# DUF4974 domain-containing protein (Paludibacter): minibinder page

The target is a DUF4974 domain-containing protein from Paludibacter.

Target sequence: MNYRKWTLTFFFITTFTVAQSQNIGKTKLEWNYNGTLDNVLKAIGDDYNIHFVYDSLQLQNINVTYYAFEENTLSRLFDEWKNQWNLFSYVEKDRTVLITNKPLTHNERKERITELTKK

Starting design, a 94-residue minibinder: SAEELSEEERKKLIHFMKAGLKKVFRKLGLDVEEIDNLSMEELSEVLDNMTEEELEMLLSRAKKNPFPEEYKKAGEAFIEIVEEALERVKAEEQ

Predicted starting complex, target first:
Amino acid sequence: MNYRKWTLTFFFITTFTVAQSQNIGKTKLEWNYNGTLDNVLKAIGDDYNIHFVYDSLQLQNINVTYYAFEENTLSRLFDEWKNQWNLFSYVEKDRTVLITNKPLTHNERKERITELTKK
Amino acid sequence: SAEELSEEERKKLIHFMKAGLKKVFRKLGLDVEEIDNLSMEELSEVLDNMTEEELEMLLSRAKKNPFPEEYKKAGEAFIEIVEEALERVKAEEQ
């Protein structure tokens, strides 16, 4: 049930969702994130509506901290993960980001996403 | 509280207010760009019209990741503002 009787009308922001940029890499993190990379990916995904797909074992024992005001974009973070931990980030359709521990071809990425999202 | 903050700490508080509201608006499918243009008073008013569930989500997220020392004063002020809004919403729901 919508409890927003007058607020949305008064602070009305266009309900018109113009085709927004789907460039996930340009996403700017505006919050503090601290913990295992697994938990941080869950939090970022929830905050920005991004579906991260990965094998949690491949992210085992990685801890990260990202602070607001540090100009953290996801593309910068993807580069950091590649350089620091040899993790490869692939932006796919439907706001999905596949993270792997080795480079994959386009077909291998599709197969890997299917494999990881089944169970 | 917010009234005791330096100008620099107040900017940090405003940033956290905007970021929190953007999180909620994204969940609702609303455009978040206009949030950047809101004054502190307008941000507070939007917060006061959020549901109990939305306010509890914001509070949980703010407490789960402790603010580093640099942001601690502004972060605590943000938490107080959200807690006060949550108390008001609970009182209104009877």

Everything said here about binding comes from computational structure predictions, not from laboratory measurements.

## L28I and Y71K

The first candidate changes L28, near the end of the binder's helix 1, and Y71, in the loop before helix 4. It scores far below the starting design, which remains the working design. L28 has no lasting contact with the target. Y71 does more: its ring lies against the target's Y67 and F69, and its side chain hydrogen-bonds to the backbone of A68. The prediction settles on no reliable placement for the variant, so its new contacts cannot be read. Lysine has no ring to offer two aromatic neighbors, which may contribute, but the two substitutions are not separated.

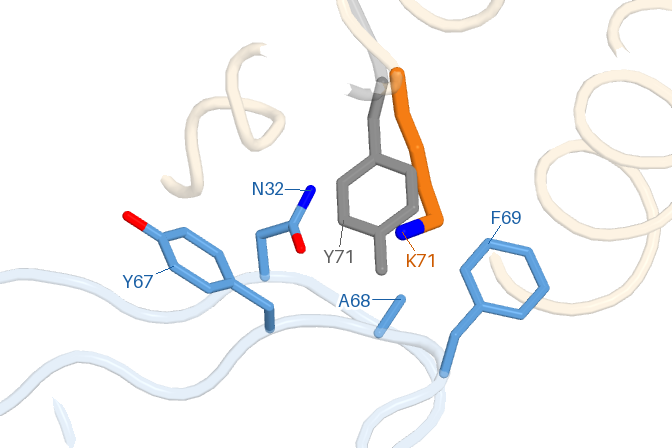
Close-up of Y71K, with the variant laid onto the earlier design's pose: old side chain gray, new one orange, and target residues N32, Y67, A68 and F69 blue. In every panel, a dashed line is a polar contact in that particular model; the discussion ignores those that don't recur across predictions.

## F16L

This candidate has one substitution, in the middle of helix 1, and is expected to be a much weaker binder. The working design is unchanged. F16 sits against the target's W31 and F69. Leucine is also hydrophobic, though smaller and without a ring, and the model finds no dependable pose for it. As a single substitution, it does pin the loss on this position in this background. The contacts do not say why so mild a change costs so much.

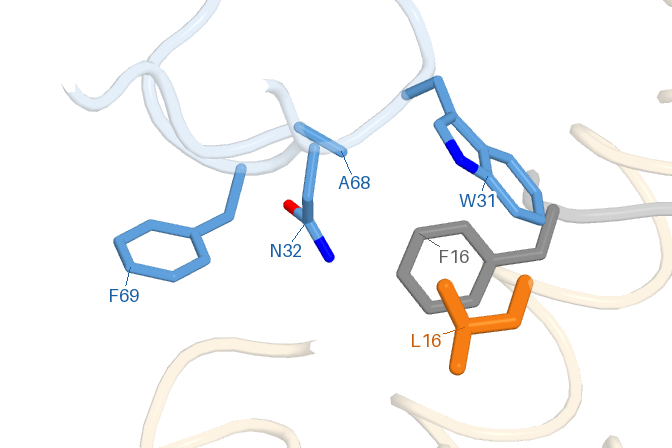
Close-up of F16L, with target residues W31, N32, A68 and F69.

## D31G, P68M and F78R

Three positions change together here: D31 in the loop after helix 1, P68 in the loop before helix 4, and F78 on helix 4. Computed binding goes down sharply, and the working design stays as it was. Before the change, D31 touches the target's I13, P68 touches Y67, and F78 rests on W31. None of the replacements can be placed with confidence. One plausible factor is F78R, which puts a charge where an aromatic ring met W31, but the candidate cannot show which substitution does the damage.

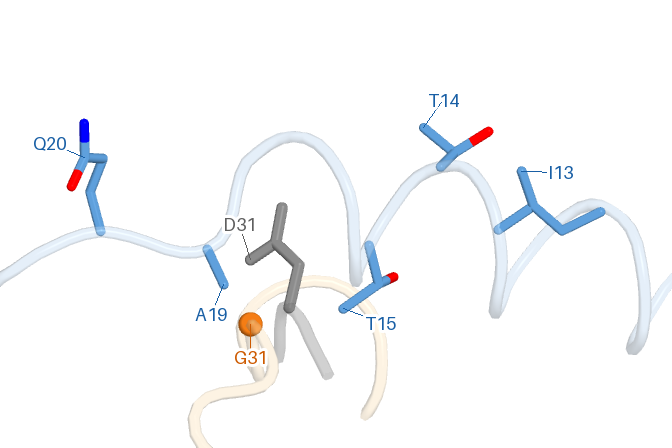
Close-up of D31G, with target residues I13, T14, T15, A19 and Q20.

## K12M, L28I and E34L

K12M and L28I are on helix 1, and E34L is in the loop that follows. The candidate comes out behind in the prediction, by a clear margin though not a huge one, and is not carried forward. Only K12 has a steady partner beforehand, the target's F69; L28 and E34 have none. With the new pose uncertain, the contacts leave this result unexplained.

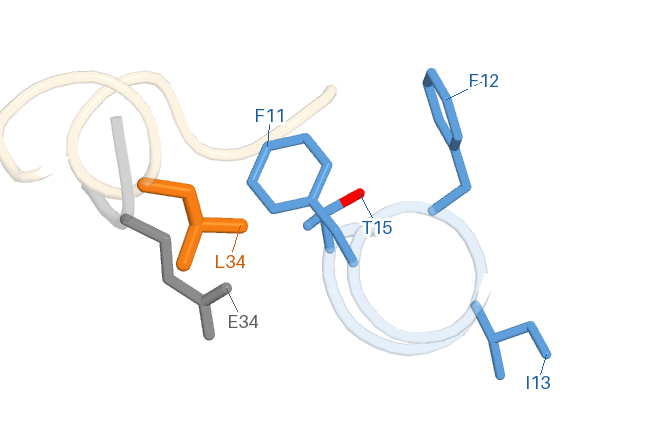
Close-up of E34L, with target residues F11, F12, I13 and T15.

## F16M, F25L and M40L

F16M and F25L fall on helix 1, M40L on helix 2. Together they are predicted to impair binding severely, so the working design stands. F16 again gives up its place against W31 and F69, while F25 and M40 have no lasting target contact to lose. No trustworthy pose emerges for the variant. Whether methionine at 16 is at fault, or one of its companions, stays open.

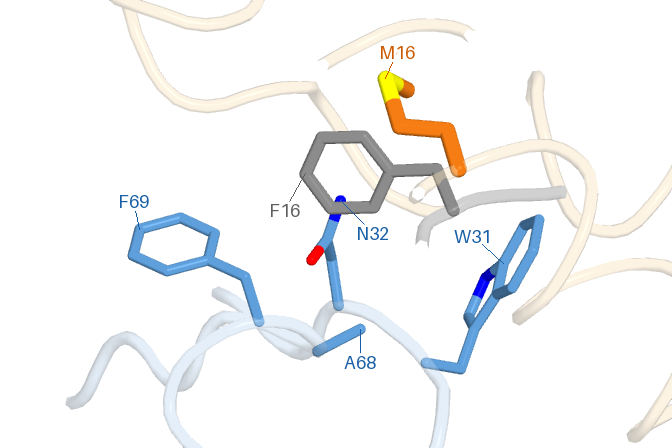
Close-up of F16M, with target residues W31, N32, A68 and F69.

## K23I

This single substitution on helix 1 is predicted to improve binding, and it becomes part of the working design. K23 lies beside the target's D47 and forms a salt bridge with it. I23 gives up that charge pairing but touches both W31 and D47. The pose shifts as well: R61 now reaches W31, while K27 loses its side-chain hydrogen bond to the backbone of D46. A likely reason for the gain is that a hydrophobic side chain suits the large, mostly nonpolar surface of W31.

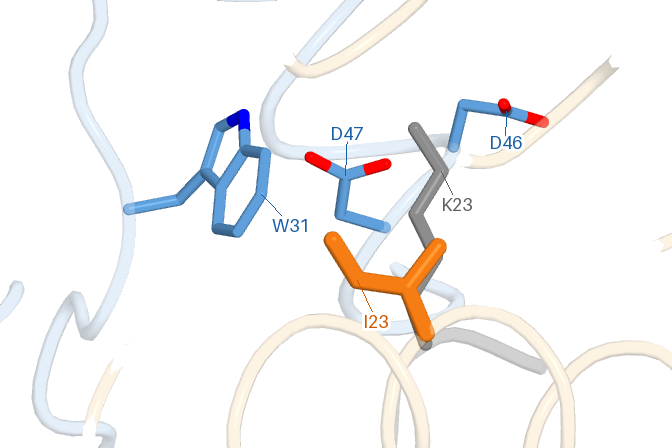
Close-up of K23I, with target residues W31, D46 and D47.

## R61K

R61, on helix 3, becomes lysine. The candidate scores above the working design and replaces it. R61 rests on the target's W31 and pairs with D47; K61 leaves W31 but forms salt bridges with both D46 and D47. Elsewhere, D31 picks up a contact with T17. The substitution keeps the positive charge, and contact with both acids rather than one may explain the gain.

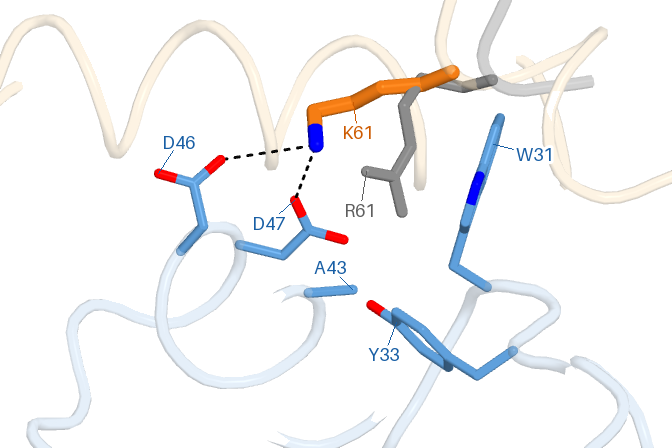
Close-up of R61K, with target residues W31, Y33, A43, D46 and D47.

## K22I and I35A

One change is on helix 1, the other in the loop after it. The candidate falls far behind in the prediction, and the working design holds. K22 forms a salt bridge with the target's E30; I22 has no steady contact at all. I35 sits against F12, whereas A35 only grazes F11 and F12. The pose moves, costing A19 its contact with W31 and R26 its contact with Y48. In return, E33 gains a backbone-to-backbone hydrogen bond with F12, and V46 reaches F11. Isoleucine cannot answer the charge of E30, a probable part of the loss, though I35A may share in it.

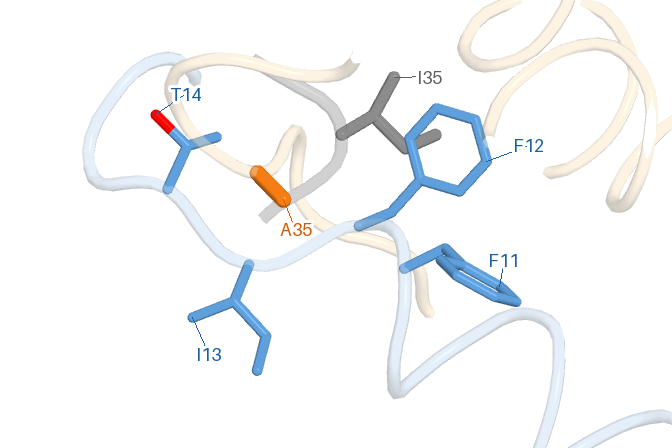
Close-up of I35A, with the old binder laid onto the new pose and target residues F11, F12, I13 and T14.

## H15R and K61Y

H15R is on helix 1 and K61Y on helix 3. This pair is expected to make a much weaker binder and is left behind. H15 hydrogen-bonds through its side chain to the backbone of the target's E30, and also touches E30 and F69. K61 holds salt bridges with D46 and D47. The variant's pose is too uncertain to show what replaces these contacts. Tyrosine carries no positive charge to set against the two aspartates, which may be one cause; the effect of H15R cannot be separated from it.

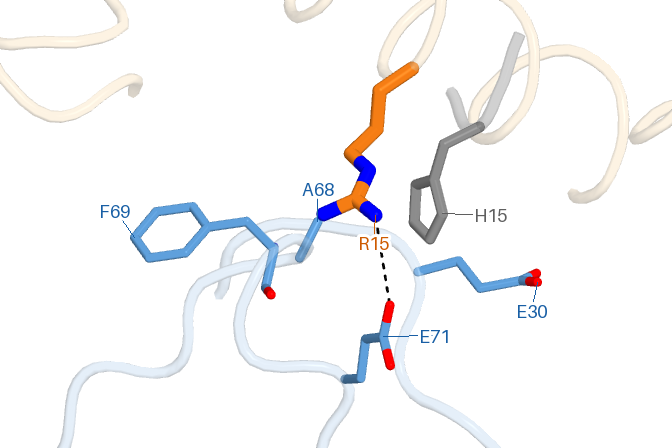
Close-up of H15R, with target residues E30, A68, F69 and E71.

## L30F, K61E and F67M

Here L30F lies in the loop after helix 1, K61E on helix 3 and F67M in the loop before helix 4. Computed binding drops steeply, and the working design does not change. Residue 30 moves from the target's F16 to its F12, and residue 67 only brushes N32 before and after. K61E is the starkest change: salt bridges with D46 and D47 give way to a negative charge close to both. Repulsion there is a reasonable suspect, although three substitutions share the result. Some contacts appear, including the binder's F16 on W31, K27 on D46 and a hydrogen bond from the backbone of P66 to N32, while D31 loses T17.

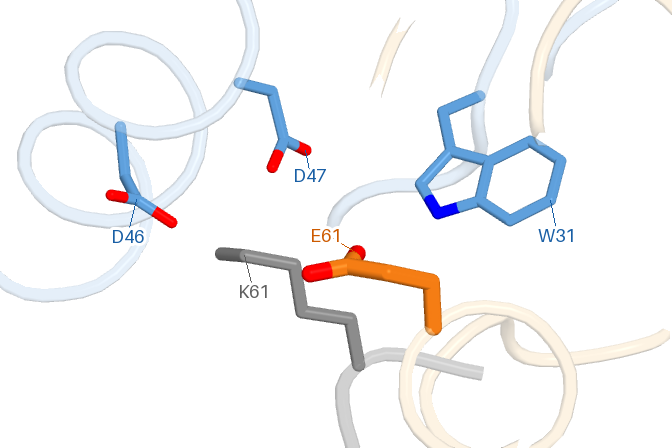
Close-up of K61E, with target residues W31, D46 and D47.

## K12N and G29L

K12N is on helix 1 and G29L just past its end. The candidate comes out ahead in the prediction, and both substitutions enter the working design. N12 still touches the target's F69, as K12 did. G29 only skims the target's F16, and L29 has no lasting contact. Away from the changes, R26 gains a salt bridge with E30, and E54 gains one with R4. These are favorable pairings, but nothing shows which substitution brings them about, or whether they account for the improvement.

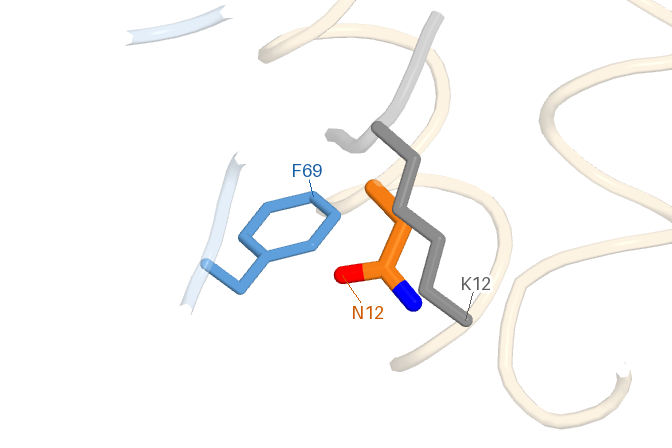
Close-up of K12N, with target residue F69.

## K22N

Position 22 on helix 1 changes again, this time alone. Binding is predicted to suffer badly, and the working design keeps its lysine. The salt bridge between K22 and the target's E30 disappears, and N22 finds no steady contact. The pose shifts too, losing the R26–E30 and E54–R4 salt bridges and the contact between N65 and N34. Asparagine is polar but uncharged, so the missing positive charge opposite E30 is the likeliest reason.

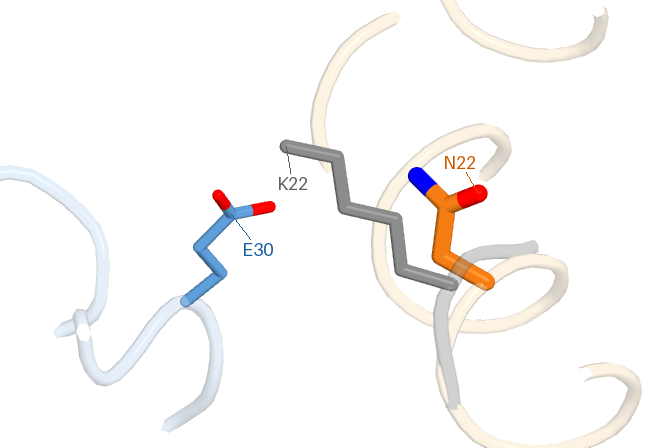
Close-up of K22N, with target residue E30.

## L30Y

L30, in the loop after helix 1, becomes tyrosine. The candidate scores far below the working design, which is retained. L30 nestles against the target's F11 and F12; Y30 makes only slight contact with F12. As the pose shifts, N49 leaves Y3, and the salt bridges R26–E30 and E54–R4 are lost. The added bulk of tyrosine may fit poorly here.

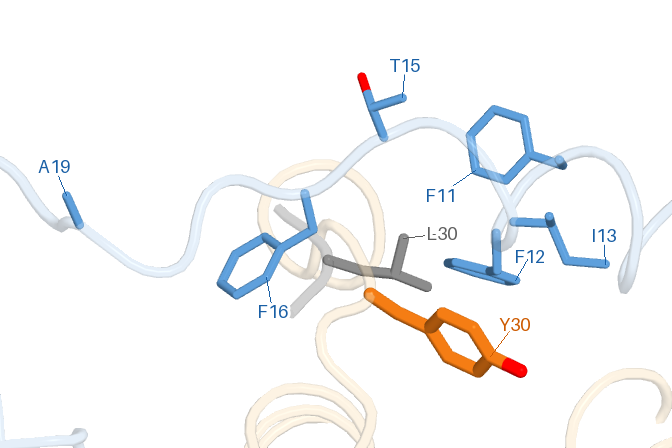
Close-up of L30Y, with target residues F11, F12, I13, T15, F16 and A19.

## E54Q

This substitution on helix 3 leaves computed binding about where it was, so E54 stays in the working design. E54 forms a salt bridge with the target's R4, and Q54, which is neutral, has no steady contact. The pairing evidently contributes little to the prediction in this background.

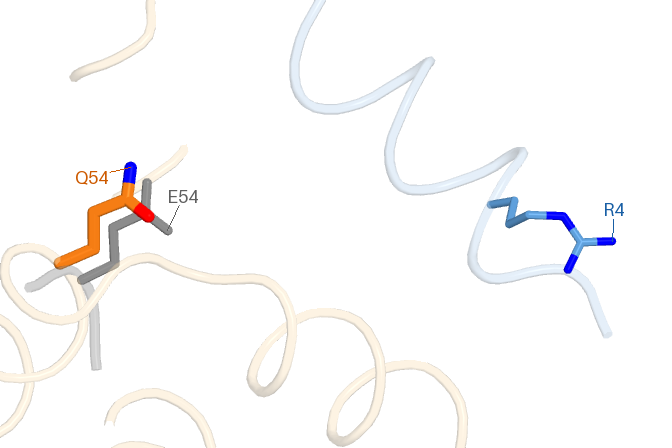
Close-up of E54Q, with target residue R4.

## Y71I

Y71, in the loop before helix 4, is now changed alone. The candidate is expected to be a weaker binder, and the tyrosine is kept. Both Y71 and I71 touch the target's F69, so contact by itself is not what separates them. The binder's F16 gains W31, but A62 loses it, and the salt bridges R26–E30 and E54–R4 vanish. One inference is that an aromatic side chain suits F69 better than an aliphatic one.

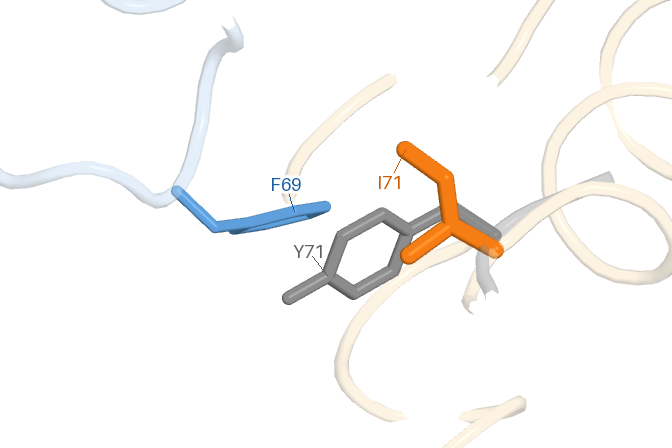
Close-up of Y71I, with target residue F69.

## D31P, N49Q and F78L

These three substitutions sit in the loop after helix 1, on helix 2 and on helix 4. Together they are predicted to improve binding, and all three join the working design. D31 scarcely meets the target's T15, whereas P31 rests on F11. N49 loses its contact with Y3 and its backbone hydrogen bond to R4; Q49 lightly touches Y3, W6 and T7. L78 has a weaker hold on W31 than F78 did.

Around W31, K61 and A62 withdraw while the binder's F16 and N65 move in, and N65 also hydrogen-bonds to N32. R26 loses its salt bridge with E30. Trading a charged side chain for a nonpolar one beside F11 may help, but the gain belongs to the set.

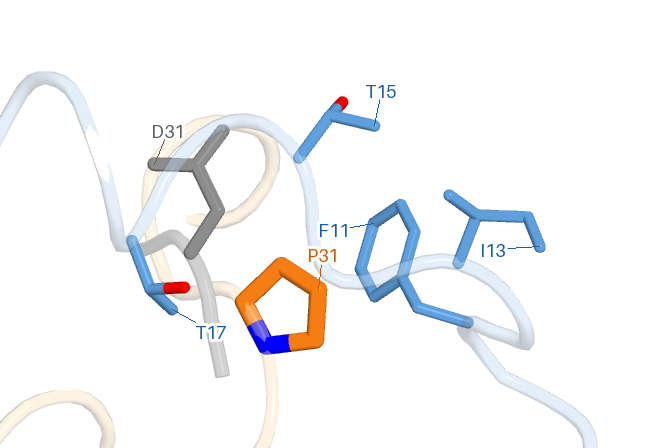
Close-up of D31P, with target residues F11, I13, T15 and T17.

## F16M and E76K

Methionine returns at position 16 on helix 1, now paired with E76K on helix 4. The candidate scores above the working design and takes its place. M16 keeps the contact with the target's W31 but gives up F69. N12 and H15 also leave F69, P68 moves onto it, and R26 loses a backbone hydrogen bond to the target's N49. Residue 76 has no steady target contact before or after. The contacts do not explain the gain, nor do they show which substitution supplies it.

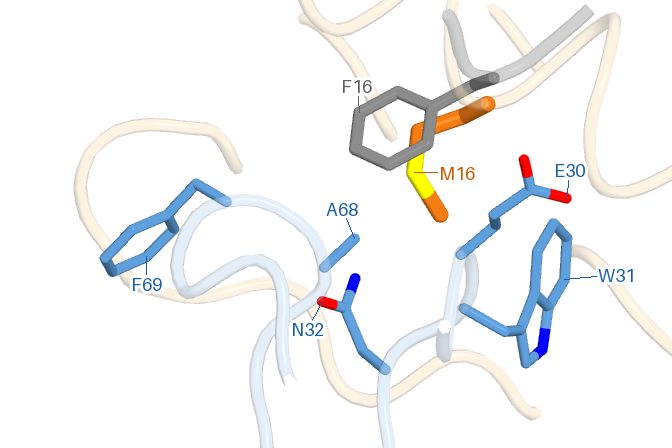
Close-up of F16M, with target residues E30, W31, N32, A68 and F69.

## The resulting design

The last candidate is the best overall, and is predicted to bind far better than the starting design. It combines K12N, F16M, K23I, G29L, D31P, N49Q, R61K, E76K and F78L, and its computed interface is confident.

Final design: SAEELSEEERKNLIHMMKAGLKIVFRKLLLPVEEIDNLSMEELSEVLDQMTEEELEMLLSKAKKNPFPEEYKKAGKALIEIVEEALERVKAEEQ

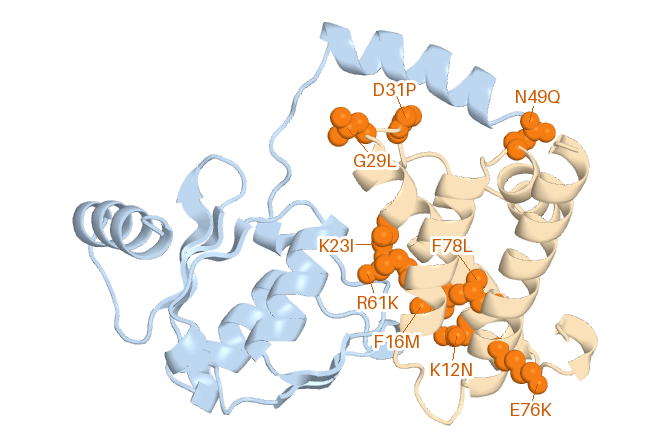
The whole final complex, with the target pale blue, the binder pale orange, and the side chains that differ from the start shown as orange spheres.

## What this target wants from a binder

The predictions favor positive charge opposite the target's acidic residues. Position 22 is the clearest case: lysine pairs with E30, and the neutral asparagine alone costs a great deal. At position 61, lysine is favored over arginine beside D46 and D47. Tyrosine and glutamate both appear there in candidates that fare far worse, though never alone. K27 also pairs with D46 in the final design.

Beside W31, the predictions favor hydrophobic side chains. I23 is a gain on its own, even at the cost of a salt bridge. Position 16 depends on its surroundings: leucine fails alone in the starting design, while methionine appears in both a losing and a winning set. An arginine at 78 is best avoided, with the caution that it was tried only in company.

Near F69, tyrosine at 71 is the safest choice, since isoleucine alone is worse and lysine fails alongside L28I. Near F11 and F12, leucine at 30 is preferred; tyrosine alone is much worse, and phenylalanine does no better within its set. Proline at 31 belongs to a winning set and glycine to a losing one.

Not every contact matters equally. Losing the E54–R4 salt bridge changes almost nothing, so a visible pairing is not proof of a valuable one. In the final design, D36 lies near E30 with the same charge, a possible weak spot that no candidate tests.